# Recognizing a helical surface on a sterol-binding protein

A patch of helical surface that mixes phenylalanine, methionine and leucine with polar glutamines poses a double problem. A partner must fit the nonpolar side chains closely enough to exclude water, while leaving nearby amides either solvated or hydrogen-bonded. Here the patch belonged to a bacterial sterol-binding protein, and the binder was a 115-residue nanobody (VHH). All structures and binding effects described here were inferred by computation, not observed in experiments.

Target sequence: MTTAREKMKEIGERLAARSAEASSIGGVFRFDLQGEGGGTFLVNLRDAIGVQEGDGPAACTLRLSTGDFLDLVAGKVSGQELFFGQRLTVEGDMGLALKLQALMDLLR

Starting nanobody: QVQLVESGGGLVQAGGSLRLSCAASGFTFDYAILAWYRQAPGKEREWVAAIIVPGDETKYADSVKGRFTISRDNAKNTVYLQMNSLKPEDTAVYYCYVWGPGNYWGQGTQVTVSA

Here is the predicted structure of the unmutated complex.
């Protein structure tokens, strides 16, 4: 079973490899991943490109289950499907949140 | 096929008003977030306003709150941005954006606000 921490380590490596593209999205996403194997993670696309586990300042917060997050990154479900199915909640900067698909595109 | 066509841009004096339109085709406003972004020369594209369908909850960037209003007309499949009390700093290309059936951008319409 893949944990959020394991997937986020892979994501951080992916972002570092594509740091110019990551910085063009900008901002800091906080992912609050619920359920078994979850946690809180900062995905920094602004200055220190990468992933940091734990709480901290972010422009927007995305809350969803760990399972839904893994499916989202794998391309099995879209952010739009999760949001309108009430499986994803969004707080903070809506403009950054609407760039979620651009972020997911970097991770493929 | 989703298409987004903006119109209503132009030149206006500071303090004036403009109304932008974005006509959508190939898309229904059943479950979507409709947004306006803008990009000034030499700057990154920035979010301006959004309206969430269904429910029509609206959200605005701090820089435009109280001056700009996003709305929609479902019968015309169109989203609007009413821009009042315009400032030279509002000069930009304004883009319509749909977050729903996919992620689609319009071609942009130029807004120029003279002092």
């Amino acid at each position: 079973m893949t944990t959020a921490r394991e997937k986020m380590k892979e994501i951080g490596e992916r972002l570092a490899a594509r740091s110019a593209e990551a910085s063009s999205i900008g901002g800091v996403f906080r992912f609050d991943l619920q359920g078994e194997g979850g946690g809180t993670f900062l995905v920094n696309l602004r200055d220190a490109i990468g992933v940091q586990e734990g709480d901290g300042p972010a422009a927007c917060t995305l809350r969803l289950s760990t399972g839904d997050f893994l499916d989202l990154v794998a391309g099995k479900v879209s952010g739009q499907e999760l949001f309108f199915g009430q499986r994803l909640t969004v707080e903070g900067d809506m403009g950054l949140a609407l760039k979620l698909q651009a972020l997911m595109d970097l991770l493929r | 096929q989703v298409q987004l066509v903006e119109s209503g841009g132009g030149l206006v004096q500071a303090g004036g008003s403009l109304r932008l339109s974005c006509a959508a085709s190939g898309f229904t406003f059943d479950y979507a977030i409709l947004a306006w972004y803008r990009q000034a020369p030499g700057k990154e594209r920035e979010w301006v306003a959004a309206i969430i369908v269904p429910g029509d909850e609206t959200k605005y960037a701090d820089s435009v709150k109280g001056r700009f209003t996003i709305s929609r007309d479902n019968a015309k499949n169109t989203v609007y941005l009413q821009m009042n009390s315009l400032k030279p700093e509002d000069t930009a290309v304004y883009y319509c954006y749909v977050w729903g059936p996919g992620n689609y951008w319009g071609q942009g319409t130029q807004v120029t606000v003279s002092a």

Residues are numbered sequentially along each chain, not by an antibody convention. In the starting model, the binder's CDR1 loop placed Y31 against target F84 and I33 against target F83 and L98. From CDR3, W99 spanned target G79, Q80, F83, F84 and L98, while framework residue W47 covered target M94 and G95.

A script chose the mutations, all in the binder. Each variant was built on, and compared with, the best design so far, called the incumbent.

## 1. Y31D

The essential point about Y31D was that it greatly weakened the predicted interaction. Tyrosine had rested on target F84, and with aspartate no reliable binding arrangement emerged. A small, charged carboxylate was probably a poor substitute for a ring beside phenylalanine. The starting design remained the incumbent.

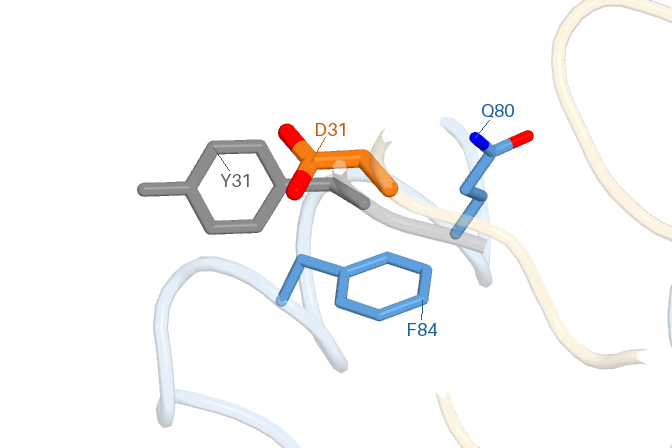
Y31D near target Q80 and F84, with the old side chain gray, the new one orange and target residues blue. Each close-up shows one of several predicted models, with close polar atoms joined by dashes; the text counts only contacts that most of the models share.

## 2. Y31P and K59Y

Incorporating Y31P and K59Y reduced predicted affinity. Binder Y31 had met target F84, and K59 in CDR2 had lain against target M94, but the variant could not be placed with confidence. Proline may have constrained CDR1, although the two effects could not be separated. Neither mutation was kept.

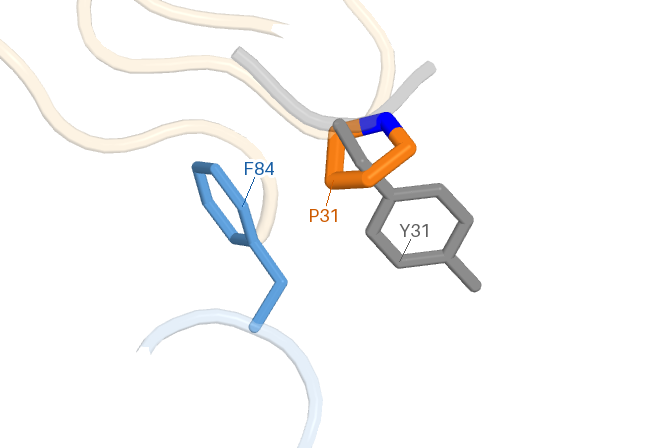
Y31P beside target F84.

## 3. A32V

The predicted consequence of A32V for complex formation was a gain. This CDR1 residue only grazed target F84, whether alanine or valine, and the contacts changed elsewhere. The backbone of binder Y31 gained a hydrogen bond to target Q80, while binder N103 lost its own bond to that residue. In CDR2, I52 settled against target F83 and F84.

The branched valine may have acted indirectly, positioning the loops to cover the two phenylalanines better. This variant became the incumbent.

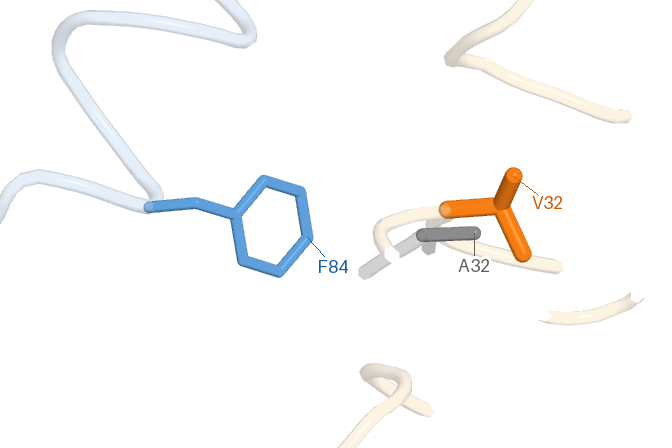
A32V beside target F84.

## 4. G102D and N103Q

In terms of predicted binding, G102D with N103Q was an improvement over the incumbent. In CDR3, position 102 made no lasting target contact before or after, and glutamine at 103 lay against target Q101 as asparagine had. Elsewhere, binder I33 gained contact with target F84 and binder P101 with target Q80, while binder P54 drew back from target F84.

An adjustment of the loops was plausible, but neither mutation could be credited alone. Both were carried forward with A32V.

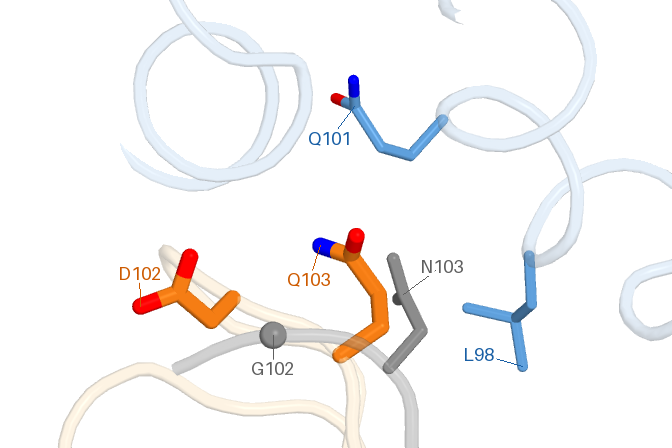
N103Q and G102D with target L98 and Q101.

## 5. W99H

What mattered about W99H was that it severely weakened the modelled interaction. The CDR3 tryptophan had covered target G79, Q80, F83 and L98. With histidine the nanobody sat differently, and the new residue met target F83 and M94 and hydrogen-bonded to the backbone of target V90. That bond apparently could not compensate for losing the broad nonpolar face of the indole. Tryptophan stayed.

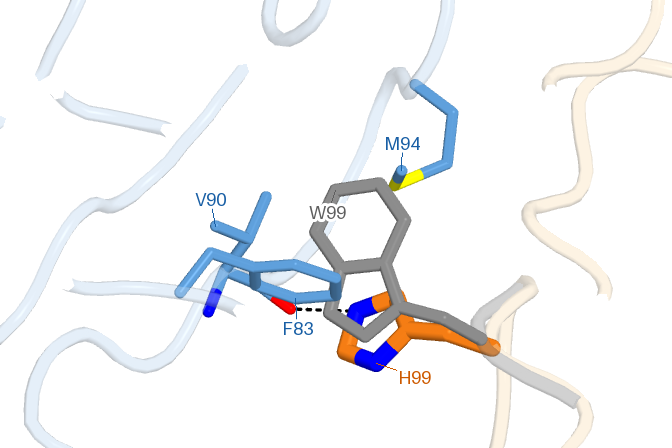
W99H with target F83, V90 and M94, the old binder overlaid on the new pose.

## 6. I33P

Introducing I33P lowered the expected affinity. Isoleucine had fitted against target F83, F84 and L98. In an altered binding orientation, proline touched target Q80, F84 and L98 but no longer F83. Its short, rigid ring probably matched this hydrophobic cluster less well, and the mutation was dropped.

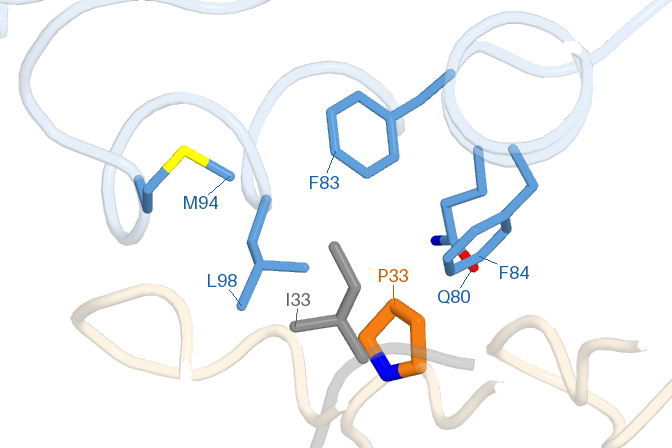
I33P among target Q80, F83, F84, M94 and L98.

## 7. Y31V

For complex formation, Y31V brought a large computed loss. Valine preserved both the contact with target F84 and the hydrogen bond from the binder backbone to target Q80, so the contacts alone did not explain the result. A compact, branched group may have been unable to imitate a flat ring. The incumbent stood.

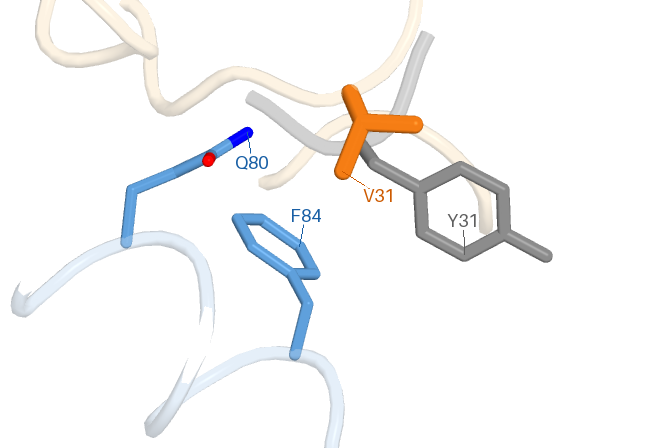
Y31V with target Q80 and F84.

## 8. I33F and A50F

In predicted binding, I33F with A50F was a long step backward. Binder I33 had nestled against target F83, F84 and L98, while A50 in CDR2 had only brushed target M94. The variant yielded no dependable model of the complex. Two added rings may have crowded the interface, and neither was retained.

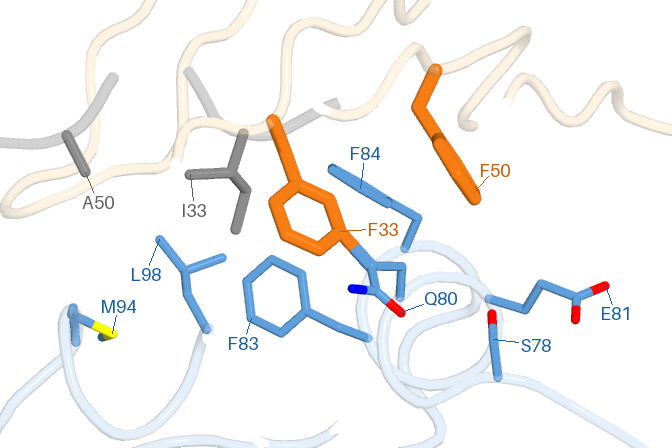
I33F and A50F with target residues including F83, F84, M94 and L98.

## 9. I33Y and V53T

The pair I33Y and V53T was flagged for a large predicted loss of affinity. Binder I33 had occupied the hydrophobic cluster, whereas V53 in CDR2 had scarcely reached target F84. No trustworthy placement was found afterward. Tyrosine's bulk and hydroxyl seemed the likelier cause, though threonine could not be excluded. Both were discarded.

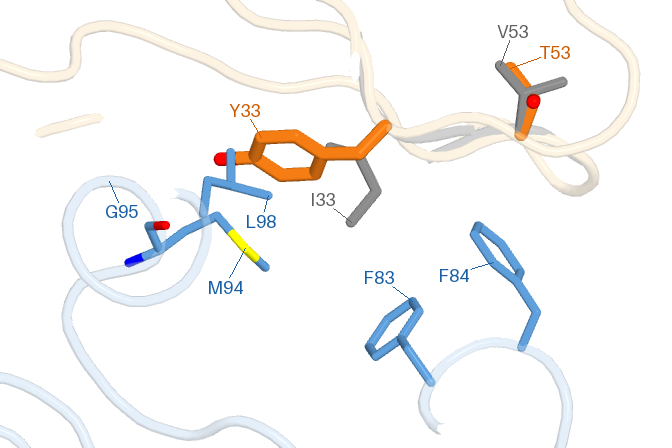
I33Y and V53T overlaid on the earlier design's pose, with target F83, F84, M94, G95 and L98.

## 10. I33F

The finding for I33F alone was that it sharply weakened the predicted interaction. Phenylalanine kept the contacts with target F83, F84 and L98 and added target M94, but binder W99 lost its packing against target F83. The larger ring seemed to gain contact at its neighbour's expense. It was thus costly even without A50F, and isoleucine stayed.

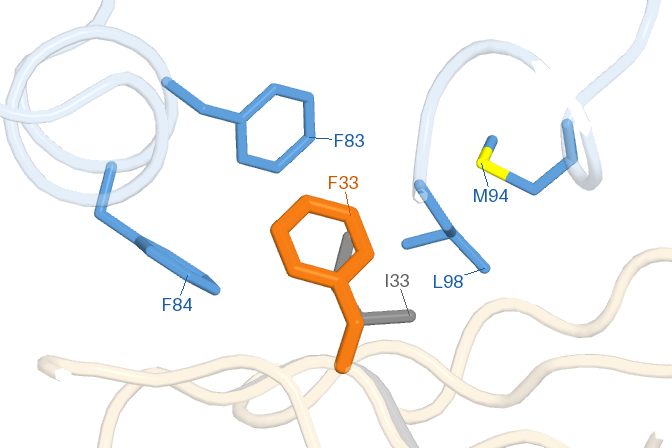
I33F with target F83, F84, M94 and L98.

## 11. Y31A

Incorporating Y31A reduced computed affinity. Alanine still touched target F84, and its backbone still bonded to target Q80, though a methyl group presumably covered less surface than a ring. Because alanine cost less than the larger valine, shape appeared to matter as well as size. The incumbent was unchanged.

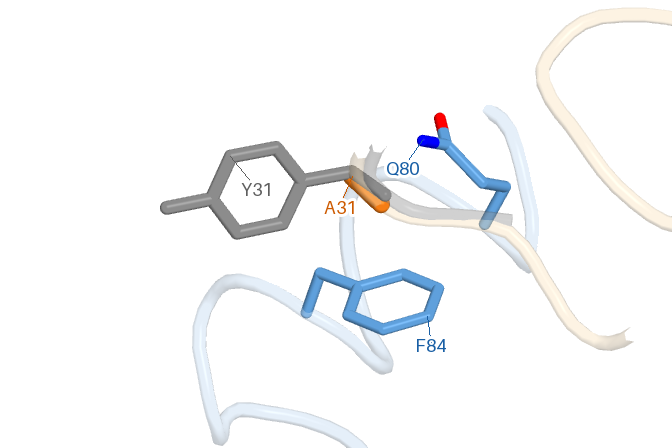
Y31A with target Q80 and F84.

## 12. Y31G and P54L

The modelled consequence of Y31G with P54L was a large loss in complex formation. Glycine kept its backbone hydrogen bond to target Q80 but gave up target F84. In CDR2, leucine pressed against that phenylalanine, which proline had only skimmed, while binder P101 lost its packing on target Q80. Removing the aromatic ring and loosening two loops could each have contributed. Neither mutation was adopted.

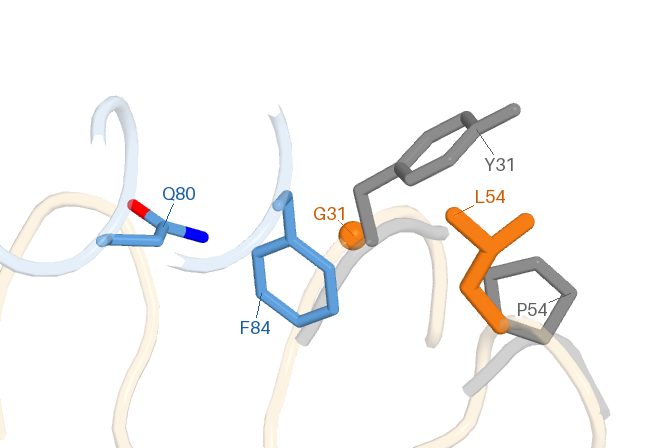
Y31G and P54L with target Q80 and F84.

## 13. Y31M and Y97L

In terms of expected binding, Y31M with Y97L fell far behind the incumbent. Binder Y31 had engaged target Q80 and F84, while Y97 in CDR3 had both leaned on target L98 and hydrogen-bonded to its backbone. The variant had no well-defined placement. Leucine lacks tyrosine's hydrogen-bonding hydroxyl, but with two rings removed at once the cause remained unresolved. Both tyrosines stayed.

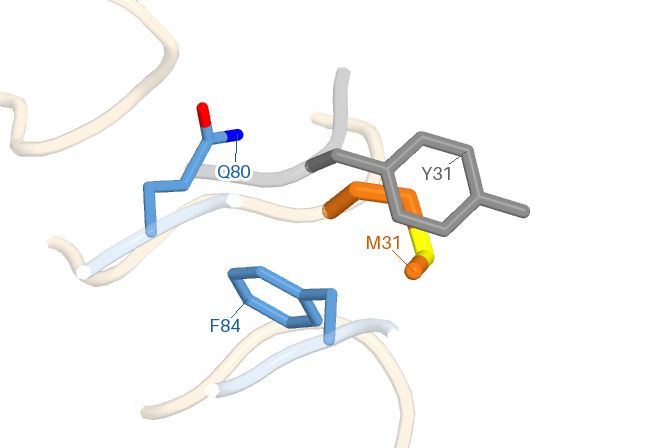
Y31M with target Q80 and F84.

## 14. G100S

G100S was marked by a predicted loss of affinity. This CDR3 position made only glancing contact with target Q80 in either form, and binder P54 regained packing on target F84, so the contacts offered no explanation. Glycine may have allowed a loop conformation less accessible to serine, and it was retained.

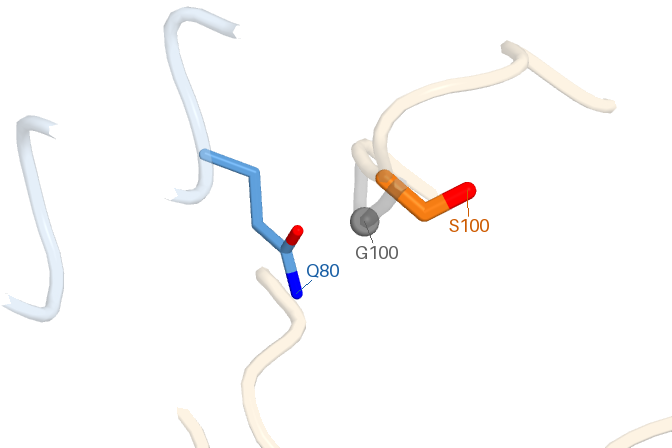
G100S beside target Q80.

## 15. Y31H and V53I

The point about Y31H with V53I was that it left the predicted interaction about the same. Histidine preserved the packing on target F84 and the bond from its own backbone to target Q80. Isoleucine, like valine, hardly reached target F84, while binder P54 moved against it. A flat imidazole plausibly stood in for tyrosine's ring, although compensation by V53I was possible. The incumbent was kept.

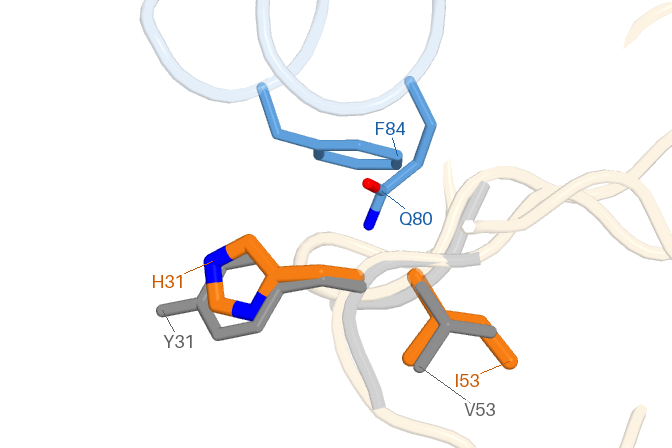
Y31H and V53I with target Q80 and F84.

## 16. G100R and P101E

Introducing G100R and P101E greatly reduced predicted affinity. The glycine had brushed target Q80 and the proline had rested against it, but the variant gave no convincing complex. Exchanging two conformationally distinctive residues for long, charged ones may have disrupted CDR3 beside W99. The pair was rejected.

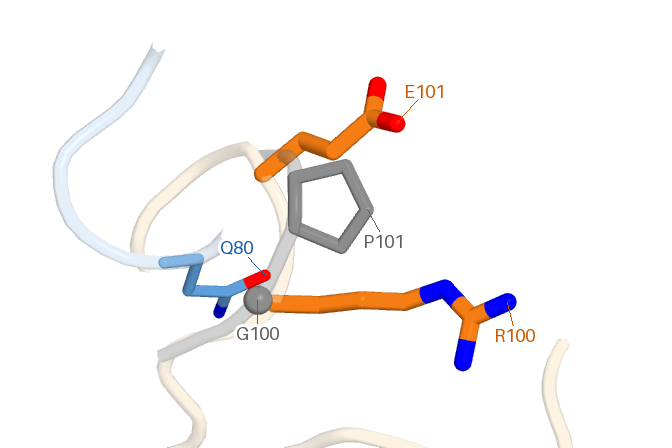
P101E and G100R near target Q80.

## The final design and what the site favors

The best design was variant 4, which carried A32V, G102D and N103Q and was predicted to bind far better than the starting nanobody, with a confidently modelled interface.

Final sequence: QVQLVESGGGLVQAGGSLRLSCAASGFTFDYVILAWYRQAPGKEREWVAAIIVPGDETKYADSVKGRFTISRDNAKNTVYLQMNSLKPEDTAVYYCYVWGPDQYWGQGTQVTVSA

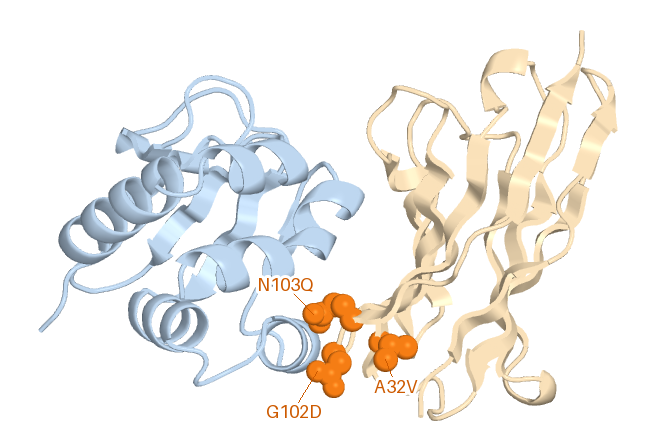
The final complex, with the target pale blue, the binder pale orange and the side chains changed by A32V, G102D and N103Q as orange spheres.

The predictions favored a closely fitted nonpolar cover over target F83, F84 and L98. On the binder, this meant a broad tryptophan at 99, a medium-sized isoleucine at 33 and a flat ring at 31, either tyrosine or possibly histidine, with I52 adding further packing.

Around this core, binder Y37 and Y97 hydrogen-bonded to the target backbone at G95 and L98, respectively, and binder W47 and K59 covered target M94, although none was tested alone. Valine at 32 and the D102 and Q103 pair were also favored, apparently through their effects on other residues.

The predictions argued against aspartate or small aliphatic residues at binder position 31, aromatic bulk or proline at 33, histidine at 99, and disturbing the glycine and proline at 100 and 101. They favored preserving side-chain shape and loop geometry over simply adding contacts.